# Reading a nanobody interface on a DUF4440 protein

The target is a DUF4440 domain-containing protein from Parapedobacter pyrenivorans. Its binding site is mostly helical, with a loop and a short stretch of strand alongside, and mixes alanines, serines and leucines with charged residues. The binder is a 113-residue nanobody, numbered sequentially along its chain. Nothing here is measured: all structures and outcomes are model predictions.

Target sequence: MIVLTVVTMAMGCNTPNKAVVSEADVTAAVESFREVMLNPDQSAFEALFHEALTYGHSNGLVESQETCIASMVSGKFKFTGLTFSQQTIDIVGNTAIVRHELVGQTHDADKEPGEVHLKVMMVWVQDSGKLRLVARQAVKINS

Starting binder: DVQLQASGGGSVQAGGSLRLSCVASQNVDSFFSMGWYRQVPGSQRERVALIIDDAILLAGSVEGRFTISRDNAKNSIYLQMNNLKPEDSAVYYCRALGSGSYWGQGTQVTVSS

In silico complex, binder last:
């Protein structure tokens, strides 16, 4: 039997869920992400982030899941206000591609308060019945 | 159609305890997140506690004094509030985020000095 490998990616974990990724669930996940970004917490981010996350900042920095969480929790990158608009969600199988415009008030560690206007793409995947952020990239909006 | 029923508010002296309950009309595991918020008249609602999956986030002002928990068998979440202070006085609301954003009716908590 497949006990070894089965397990596989598989079992308990890897039961093929025919659970459909729904737009409503993705919307809820993005809103929860917004709330945690405003009040960072290790465990809350771990519930939202896939362990394979790559998180791209608008300045070109790309962080792993662990590094991104540490940066947010320490206040190295800090939002004091965060608004998403013009959000679209495209679902492809177990994956959701989210795009939105982001306006954020910032107060990163050792920096002056600021404001950013970004276009963001996020990739959410349903893995073992849970939606997790696996990729995010932001770019600055040229005015 | 999701209904949330919050209860357990009341009056208590500073240092006392209260336990708020929020009963959902469906399985609480079906929501992406659930939590407790509070509001003082003239102010915005502020998040007090949040459960995302199995992760818990508490506002700094209540950390060490409040605990949030979930009981799937009773379709409920709870907010245990210990060592209450006058500044904890507010209307408390439960919220569920899933197929939409749903709010319960408020329950008043009043802490007298």
């Amino acid at each position: 039997m497949i006990v070894l490998t089965v397990v596989t990616m598989a079992m308990g974990c890897n039961t093929p869920n025919k659970a459909v990724v729904s737009e409503a669930d993705v919307t809820a996940a993005v809103e929860s992400f917004r709330e945690v970004m405003l009040n960072p917490d290790q465990s809350a981010f771990e519930a939202l982030f896939h362990e394979a996350l790559t998180y791209g900042h608008s300045n070109g920095l790309v962080e792993s899941q662990e590094t991104c969480i540490a940066s947010m929790v320490s206040g190295k990158f800090k939002f004091t206000g965060l608004t998403f608009s013009q959000q679209t969600i495209d679902i492809v199988g177990n994956t959701a591609i989210v795009r939105h415009e982001l306006v954020g008030q910032t107060h990163d560690a050792d920096k002056e308060p600021g404001e950013v206007h970004l276009k963001v793409m996020m990739v959410w995947v349903q893995d073992s019945g849970k939606l997790r952020l696996v990729a995010r990239q932001a770019v600055k909006i040229n005015s | 159609d999701v209904q949330l029923q919050a209860s357990g508010g009341g009056s208590v002296q500073a240092g006392g305890s209260l336990r708020l309950s929020c009963v959902a009309s469906q399985n609480v595991d079906s929501f992406f997140s659930m939590g407790w918020y509070r509001q003082v008249p003239g102010s915005q609602r502020e998040r007090v506690a949040l459960i995302i999956d199995d992760a818990i986030l508490l506002a700094g002002s209540v950390e060490g004094r409040f605990t949030i928990s979930r009981d799937n068998a009773k379709n409920s979440i709870y907010l245990q509030m210990n060592n209450l202070k006058p500044e904890d006085s507010a209307v408390y609301y439960c919220r569920a985020l899933g197929s939409g954003s749903y709010w319960g009716q408020g329950t008043q908590v009043t802490v007298s000095s």

Initially, the binder's F32, I52 and L97, one from each binding loop (CDR1, CDR2 and CDR3), lie against the target's helices. Binder D53 and R95 form salt bridges with target K130 and E35, respectively. Each candidate is made from, and compared with, the best design so far: the parent.

## 1. A55R

In the model, does A55R tighten or loosen the complex?

Prediction: It loosens it.

In CDR2, A55 rests against target S43. Arginine is much longer and carries a positive charge, but the model cannot place this candidate reliably, so contacts do not explain the loss. The parent stays.

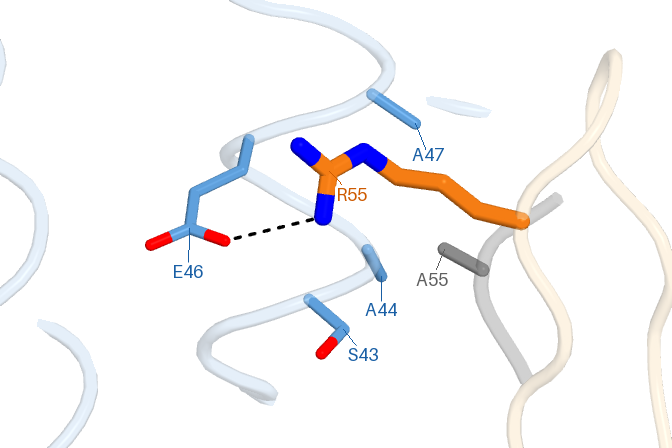
A55R near target S43, E46 and A47, with the old side chain gray, the new one orange and target residues blue. Dashes in these pictures mark polar contacts in a single prediction; a bond that most other predictions lack is treated as absent in the text.

## 2. D53G and L57K

Should we expect better or worse binding with D53G and L57K?

Prediction: Worse; binding drops.

In the parent's CDR2, D53 pairs with target K130 and L57 leans on target D41. Glycine cannot keep that salt bridge, which may contribute, but the candidate's position is uncertain and neither mutation is tested alone. Both are dropped.

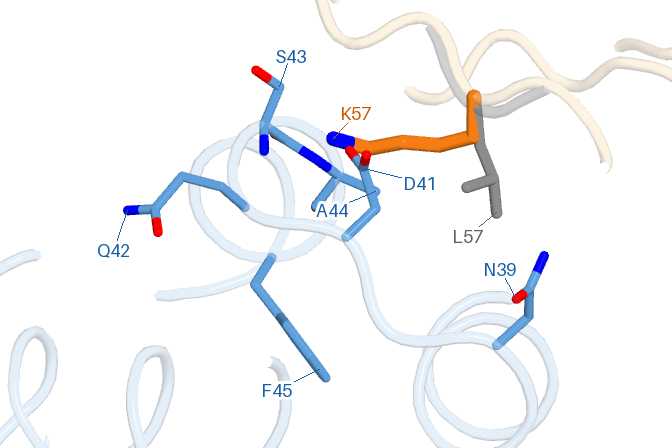
L57K laid onto the parent's pose, near target D41, S43 and A44.

## 3. R95K

Does R95K enhance predicted binding?

Prediction: No, it reduces it.

R95 in CDR3 forms a salt bridge with target E35. Lysine keeps the charge but yields no dependable pose, suggesting that arginine's reach or its broad hydrogen-bonding tip matters. R95 stays.

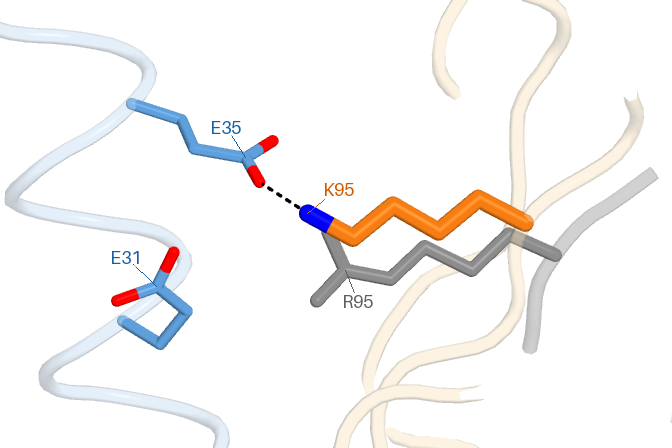
R95K beside target E31 and E35.

## 4. L57V

Does L57V improve or worsen modelled binding?

Prediction: It improves it greatly.

Where leucine contacts only target D41, valine also meets S43 and A44. The shorter, branched side chain may let CDR2 sit closer to the helix. Elsewhere, binder R47 gains a hydrogen bond to the backbone of target N39, and binder L97 reaches target S32. Binder S33, I52 and A55 lose their contacts with target S32, L48 and S43, respectively. L57V is carried forward.

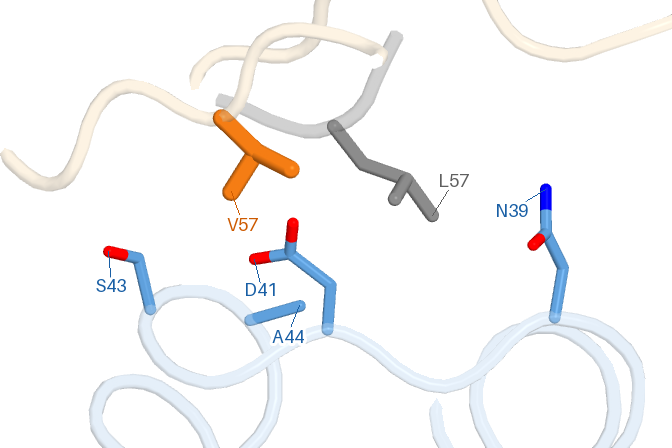
L57V among target N39, D41, S43 and A44.

## 5. S33N and D53Q

Would S33N and D53Q make the nanobody bind any differently?

Prediction: Yes, far more strongly.

In CDR1, N33 hydrogen-bonds to target S32, which the shorter serine no longer holds. Q53 keeps aspartate's contact with target K130, extends to L131 and adds backbone-involving hydrogen bonds with both. Binder D54 gains a salt bridge to K130, while binder Y37 loses its hydrogen bond to target E35.

The longer amides plausibly reach their partners better, though the credit cannot be divided. Both join the parent.

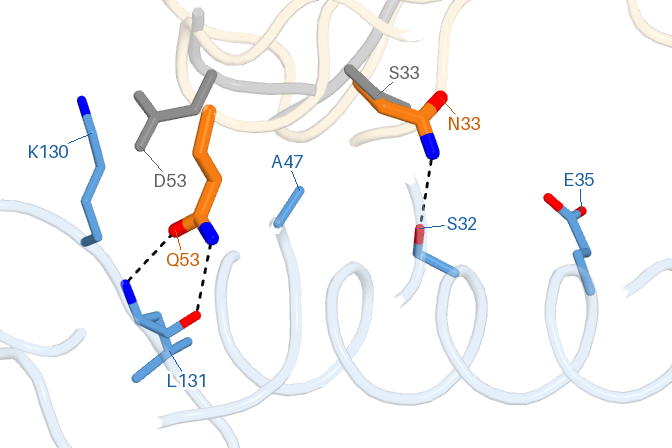
D53Q and S33N with target S32, K130 and L131.

## 6. Q53L and L97F

Do Q53L and L97F tighten or loosen the modelled complex?

Prediction: They loosen it sharply.

Leucine lacks the amide that Q53 presents to the target's strand. Phenylalanine may be too bulky where L97 meets target A28, E31 and S32. With no reliable pose, either explanation remains an inference. The parent stays.

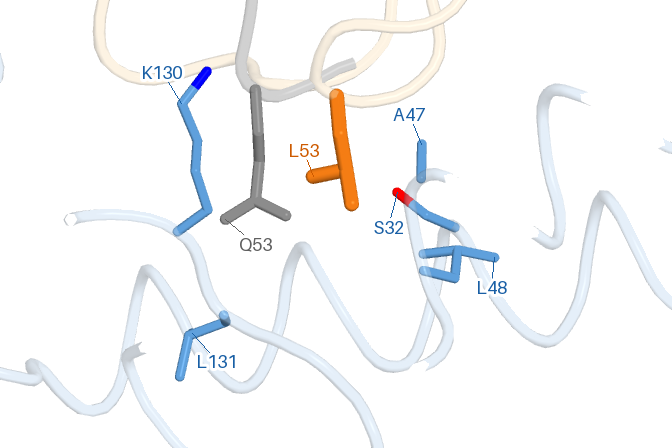
Q53L near target A47, K130 and L131.

## 7. F31W, N33Y and V57E

Is a candidate with F31W, N33Y and V57E expected to bind better or worse?

Prediction: Much worse.

Binder F31 has no lasting target contact, but N33 bonds to target S32 and V57 sits against target S43 and A44. The candidate cannot be placed with confidence. Tyrosine might crowd the helix, and glutamate might be repelled by target D41. None is kept.

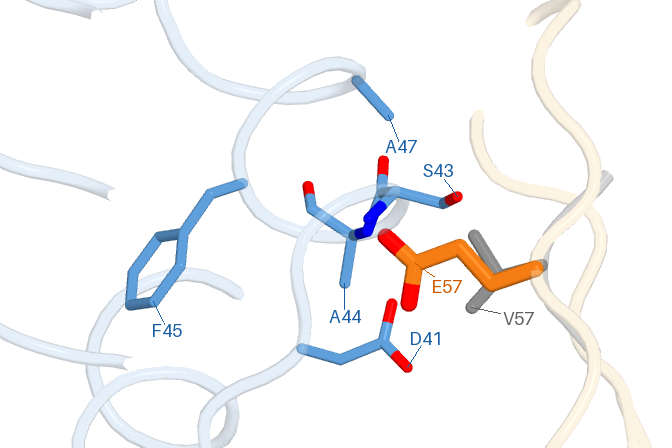
V57E laid onto the parent's pose, near target D41, S43 and A44.

## 8. F32L and L58D

Do F32L and L58D enhance computed binding?

Prediction: No, it is essentially unaltered.

L32 keeps phenylalanine's contacts with target A28 and A29 but loses S32 and L48. Binder I52 picks up L48, perhaps compensating. Binder position 58 only grazes target D41 with either side chain. The parent stays.

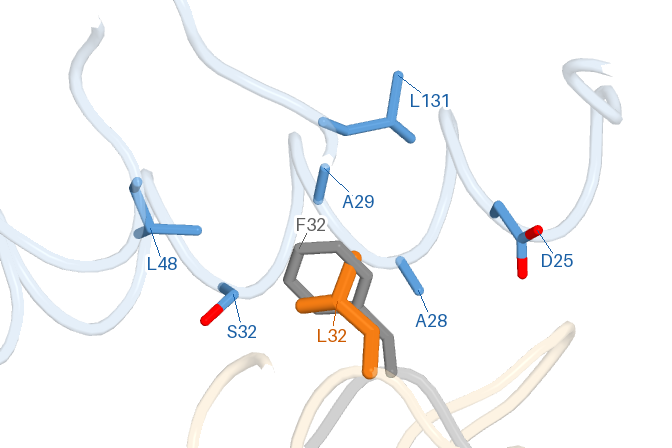
F32L facing target A28, A29, S32 and L48.

## 9. Q53L, V57Q and G98Y

Do Q53L, V57Q and G98Y improve or worsen binding?

Prediction: They worsen it considerably.

The binder again loses its amide beside target K130 and L131, while compact V57 becomes longer and polar. In CDR3, tyrosine replaces a glycine that skims target A24 and A28. Any of these could hurt, and no trustworthy pose emerges to distinguish them. All are dropped.

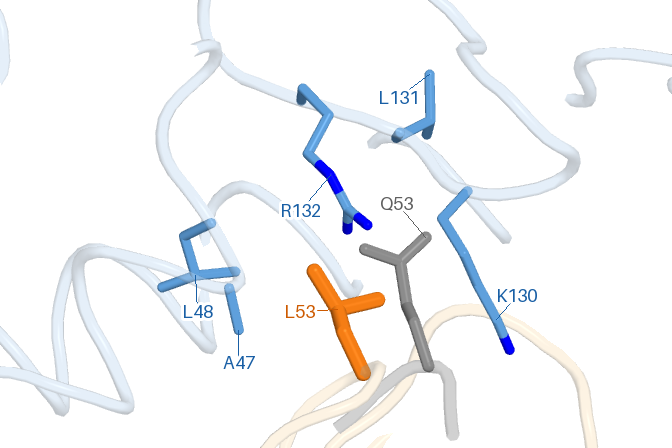
Q53L beside target K130, L131 and R132.

## 10. M34V, A55R and G98S

Would M34V, A55R and G98S change how well the nanobody binds?

Prediction: Yes, it binds more strongly.

A55 only brushes target A47, whereas R55 lies along E46 and A47 and forms a salt bridge with E46. Binder position 34 still holds no stable contact, and 98 remains peripheral. Binder V57 and S99 gain contacts with target D41 and A24, respectively.

The salt bridge is a tempting explanation, yet A55R alone hurts in candidate 1. The intervening mutations, or its companions here, may help arginine fit. All three are carried forward.

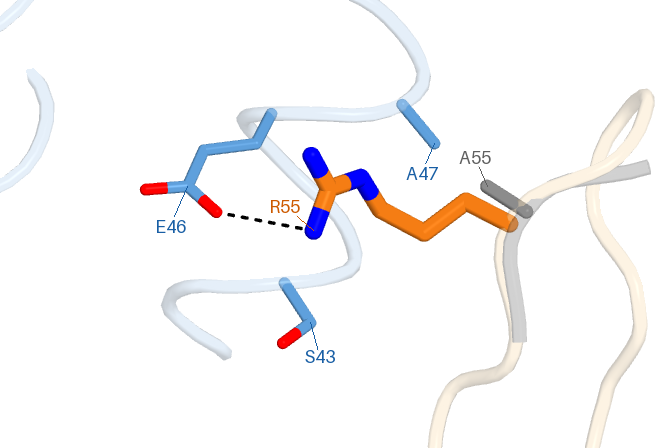
A55R with target S43, E46 and A47.

## 11. N33F, L58G and L97R

In the model, do N33F, L58G and L97R tighten or loosen the complex?

Prediction: They loosen it.

F33 touches target S32 without asparagine's hydrogen bond. R97 trades leucine's S32 contact for a salt bridge with target E35, and binder position 58 stays marginal. Contacts with target N39, D41 and L131 are lost elsewhere, suggesting a poorer fit that the new charge pair cannot offset. The parent stays.

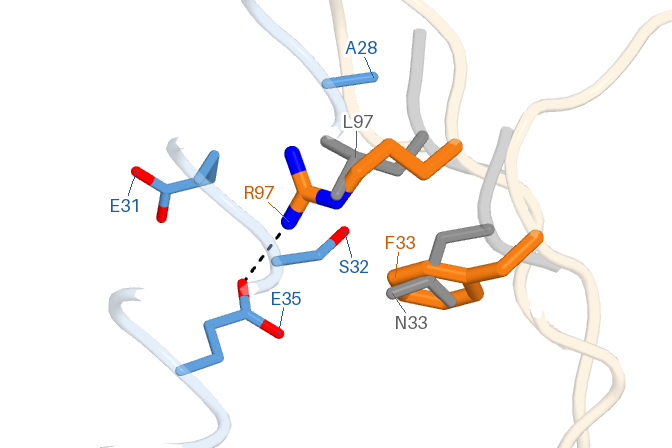
L97R and N33F near target E31, S32 and E35.

## 12. S30H, R95G and S98D

Should we expect better or worse binding from S30H, R95G and S98D?

Prediction: Far worse.

Glycine removes R95's salt bridge to target E35, although binder R47 steps in to pair with it. H30 loses serine's faint contact with target D25, and D98 only skims target A28. Given candidate 3, losing R95 is a likely cause, though aspartate near this acidic helix could also hurt. None is kept.

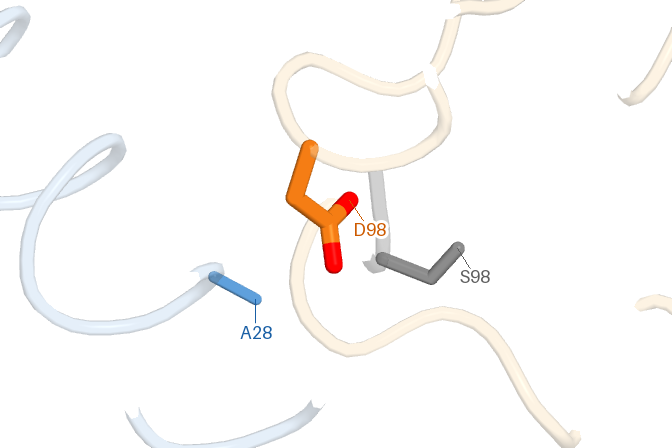
S98D beside target A28.

## 13. D29S and S99E

Do D29S and S99E enhance predicted binding?

Prediction: No, it stays about the same.

Binder position 29 has no persistent target partner either way, and E99 meets target A24 as serine does. Binder F32 and L97 lose contact with target L131 and A28, respectively, at no evident net cost. The parent stays.

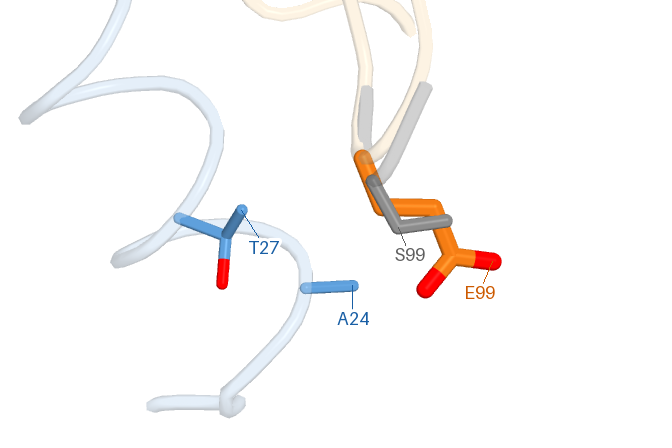
S99E near target A24 and T27.

## 14. R55K and S99A

Do R55K and S99A improve or worsen modelled binding?

Prediction: Neither; they look neutral.

K55 preserves the salt bridge to target E46 and the contact with A47, while A99 still meets target A24. Lysine appears an adequate substitute for arginine here, unlike at binder position 95. Neither mutation is adopted.

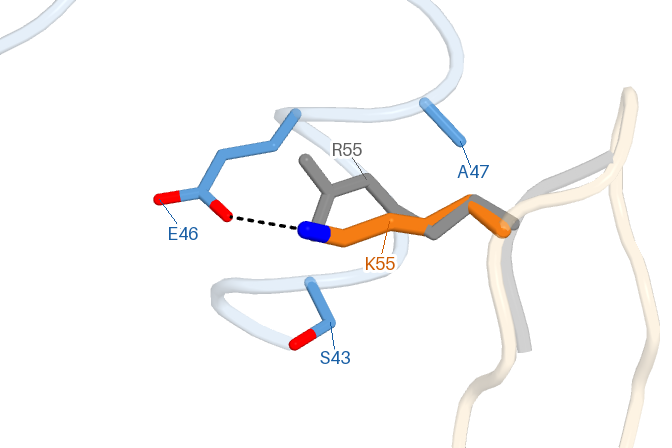
R55K with target S43, E46 and A47.

## 15. I52L and S98T

Would I52L and S98T make the nanobody bind any differently?

Prediction: No, not appreciably.

L52 keeps isoleucine's contacts with target A44 and A47 and adds L48, while T98 stays at the fringe. The backbone of binder I56 gains a hydrogen bond to target S43. Extra contacts need not mean a better design, and the parent stays.

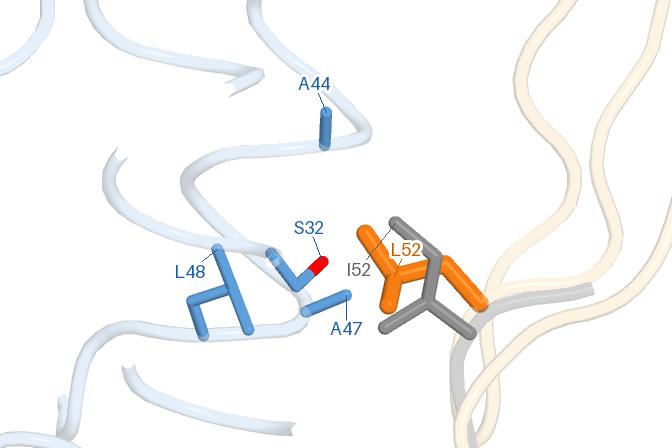
I52L facing target A44, A47 and L48.

## 16. N33R and S98N

Do N33R and S98N tighten or loosen the computed complex?

Prediction: They loosen it greatly.

R33 keeps a hydrogen bond to target S32 and adds a salt bridge with E35, while N98 remains peripheral, so local contacts do not explain the drop. Farther away, binder F32, R47 and V57 lose packing against target L131, N39 and D41, respectively. Despite gains at target S43 and T27, the bulky arginine may unsettle the overall fit. Both are dropped.

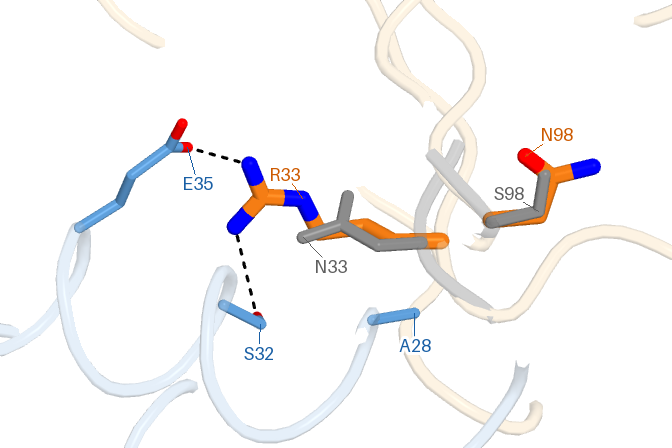
N33R and S98N near target A28, S32 and E35.

## 17. N33L and I52L

Is a candidate with N33L and I52L expected to bind better or worse?

Prediction: Neither; it is about the same.

L33 gives up the hydrogen bond to target S32, and L52 again reaches target L48. Leucine is close to asparagine in size, so size may matter more than that bond, although L52 could be compensating. The parent stays.

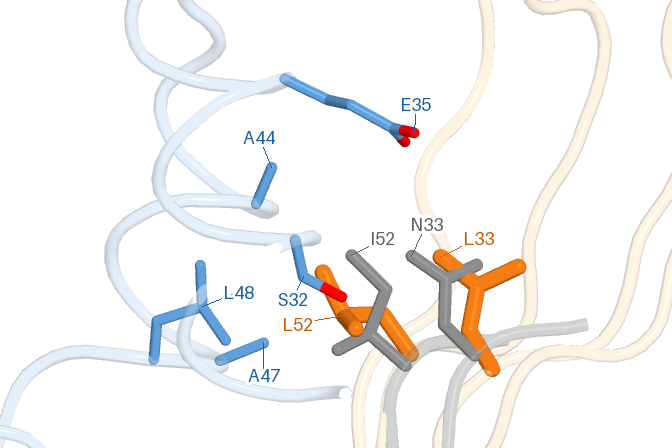
I52L and N33L with target S32, A44, A47 and L48.

## What this target wants

The best design is candidate 10, which carries S33N, M34V, D53Q, A55R, L57V and G98S. It is predicted to bind far better than the start, with a confidently modelled interface.

Final binder: DVQLQASGGGSVQAGGSLRLSCVASQNVDSFFNVGWYRQVPGSQRERVALIIQDRIVLAGSVEGRFTISRDNAKNSIYLQMNNLKPEDSAVYYCRALSSGSYWGQGTQVTVSS

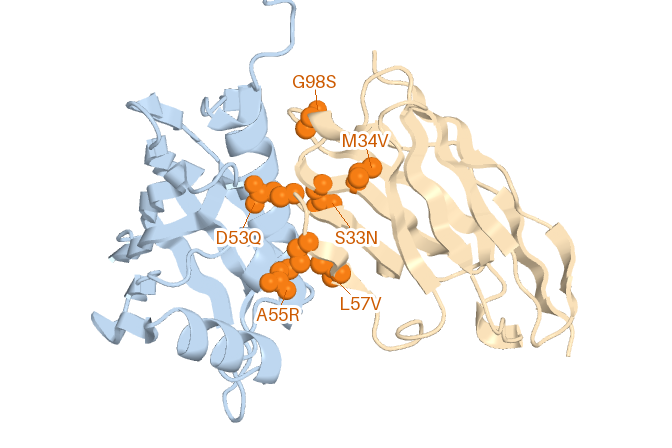
The final complex, with the target pale blue, the binder pale orange and side chains that differ from the start as orange spheres.

The predictions favor hydrophobic side chains at binder positions 32, 52 and 97, covering the target's helices around A28, A29, A44, A47 and L48. Leucine appears acceptable at each. At binder position 57 they favor compact valine, the only gain traced to a single mutation. Lysine, glutamate and glutamine there appear only in losing combinations.

Around that patch, the favored polar contacts are specific. Binder Q53 hydrogen-bonds to the target backbone at A47 and L131, and framework R47 does so at target N39. Binder R95 pairs with target E35, where even lysine falls short. In the later designs, either arginine or lysine at binder position 55 can pair with target E46. Binder position 33 seems to suit a medium-sized residue, while 99 tolerates serine, alanine or glutamate.

The predictions argue against replacing R95 and, less directly because the mutations come in groups, against leucine at 53 and aromatics or arginine at 33 or 97. A new salt bridge seems worth having only when the rest of the interface stays seated.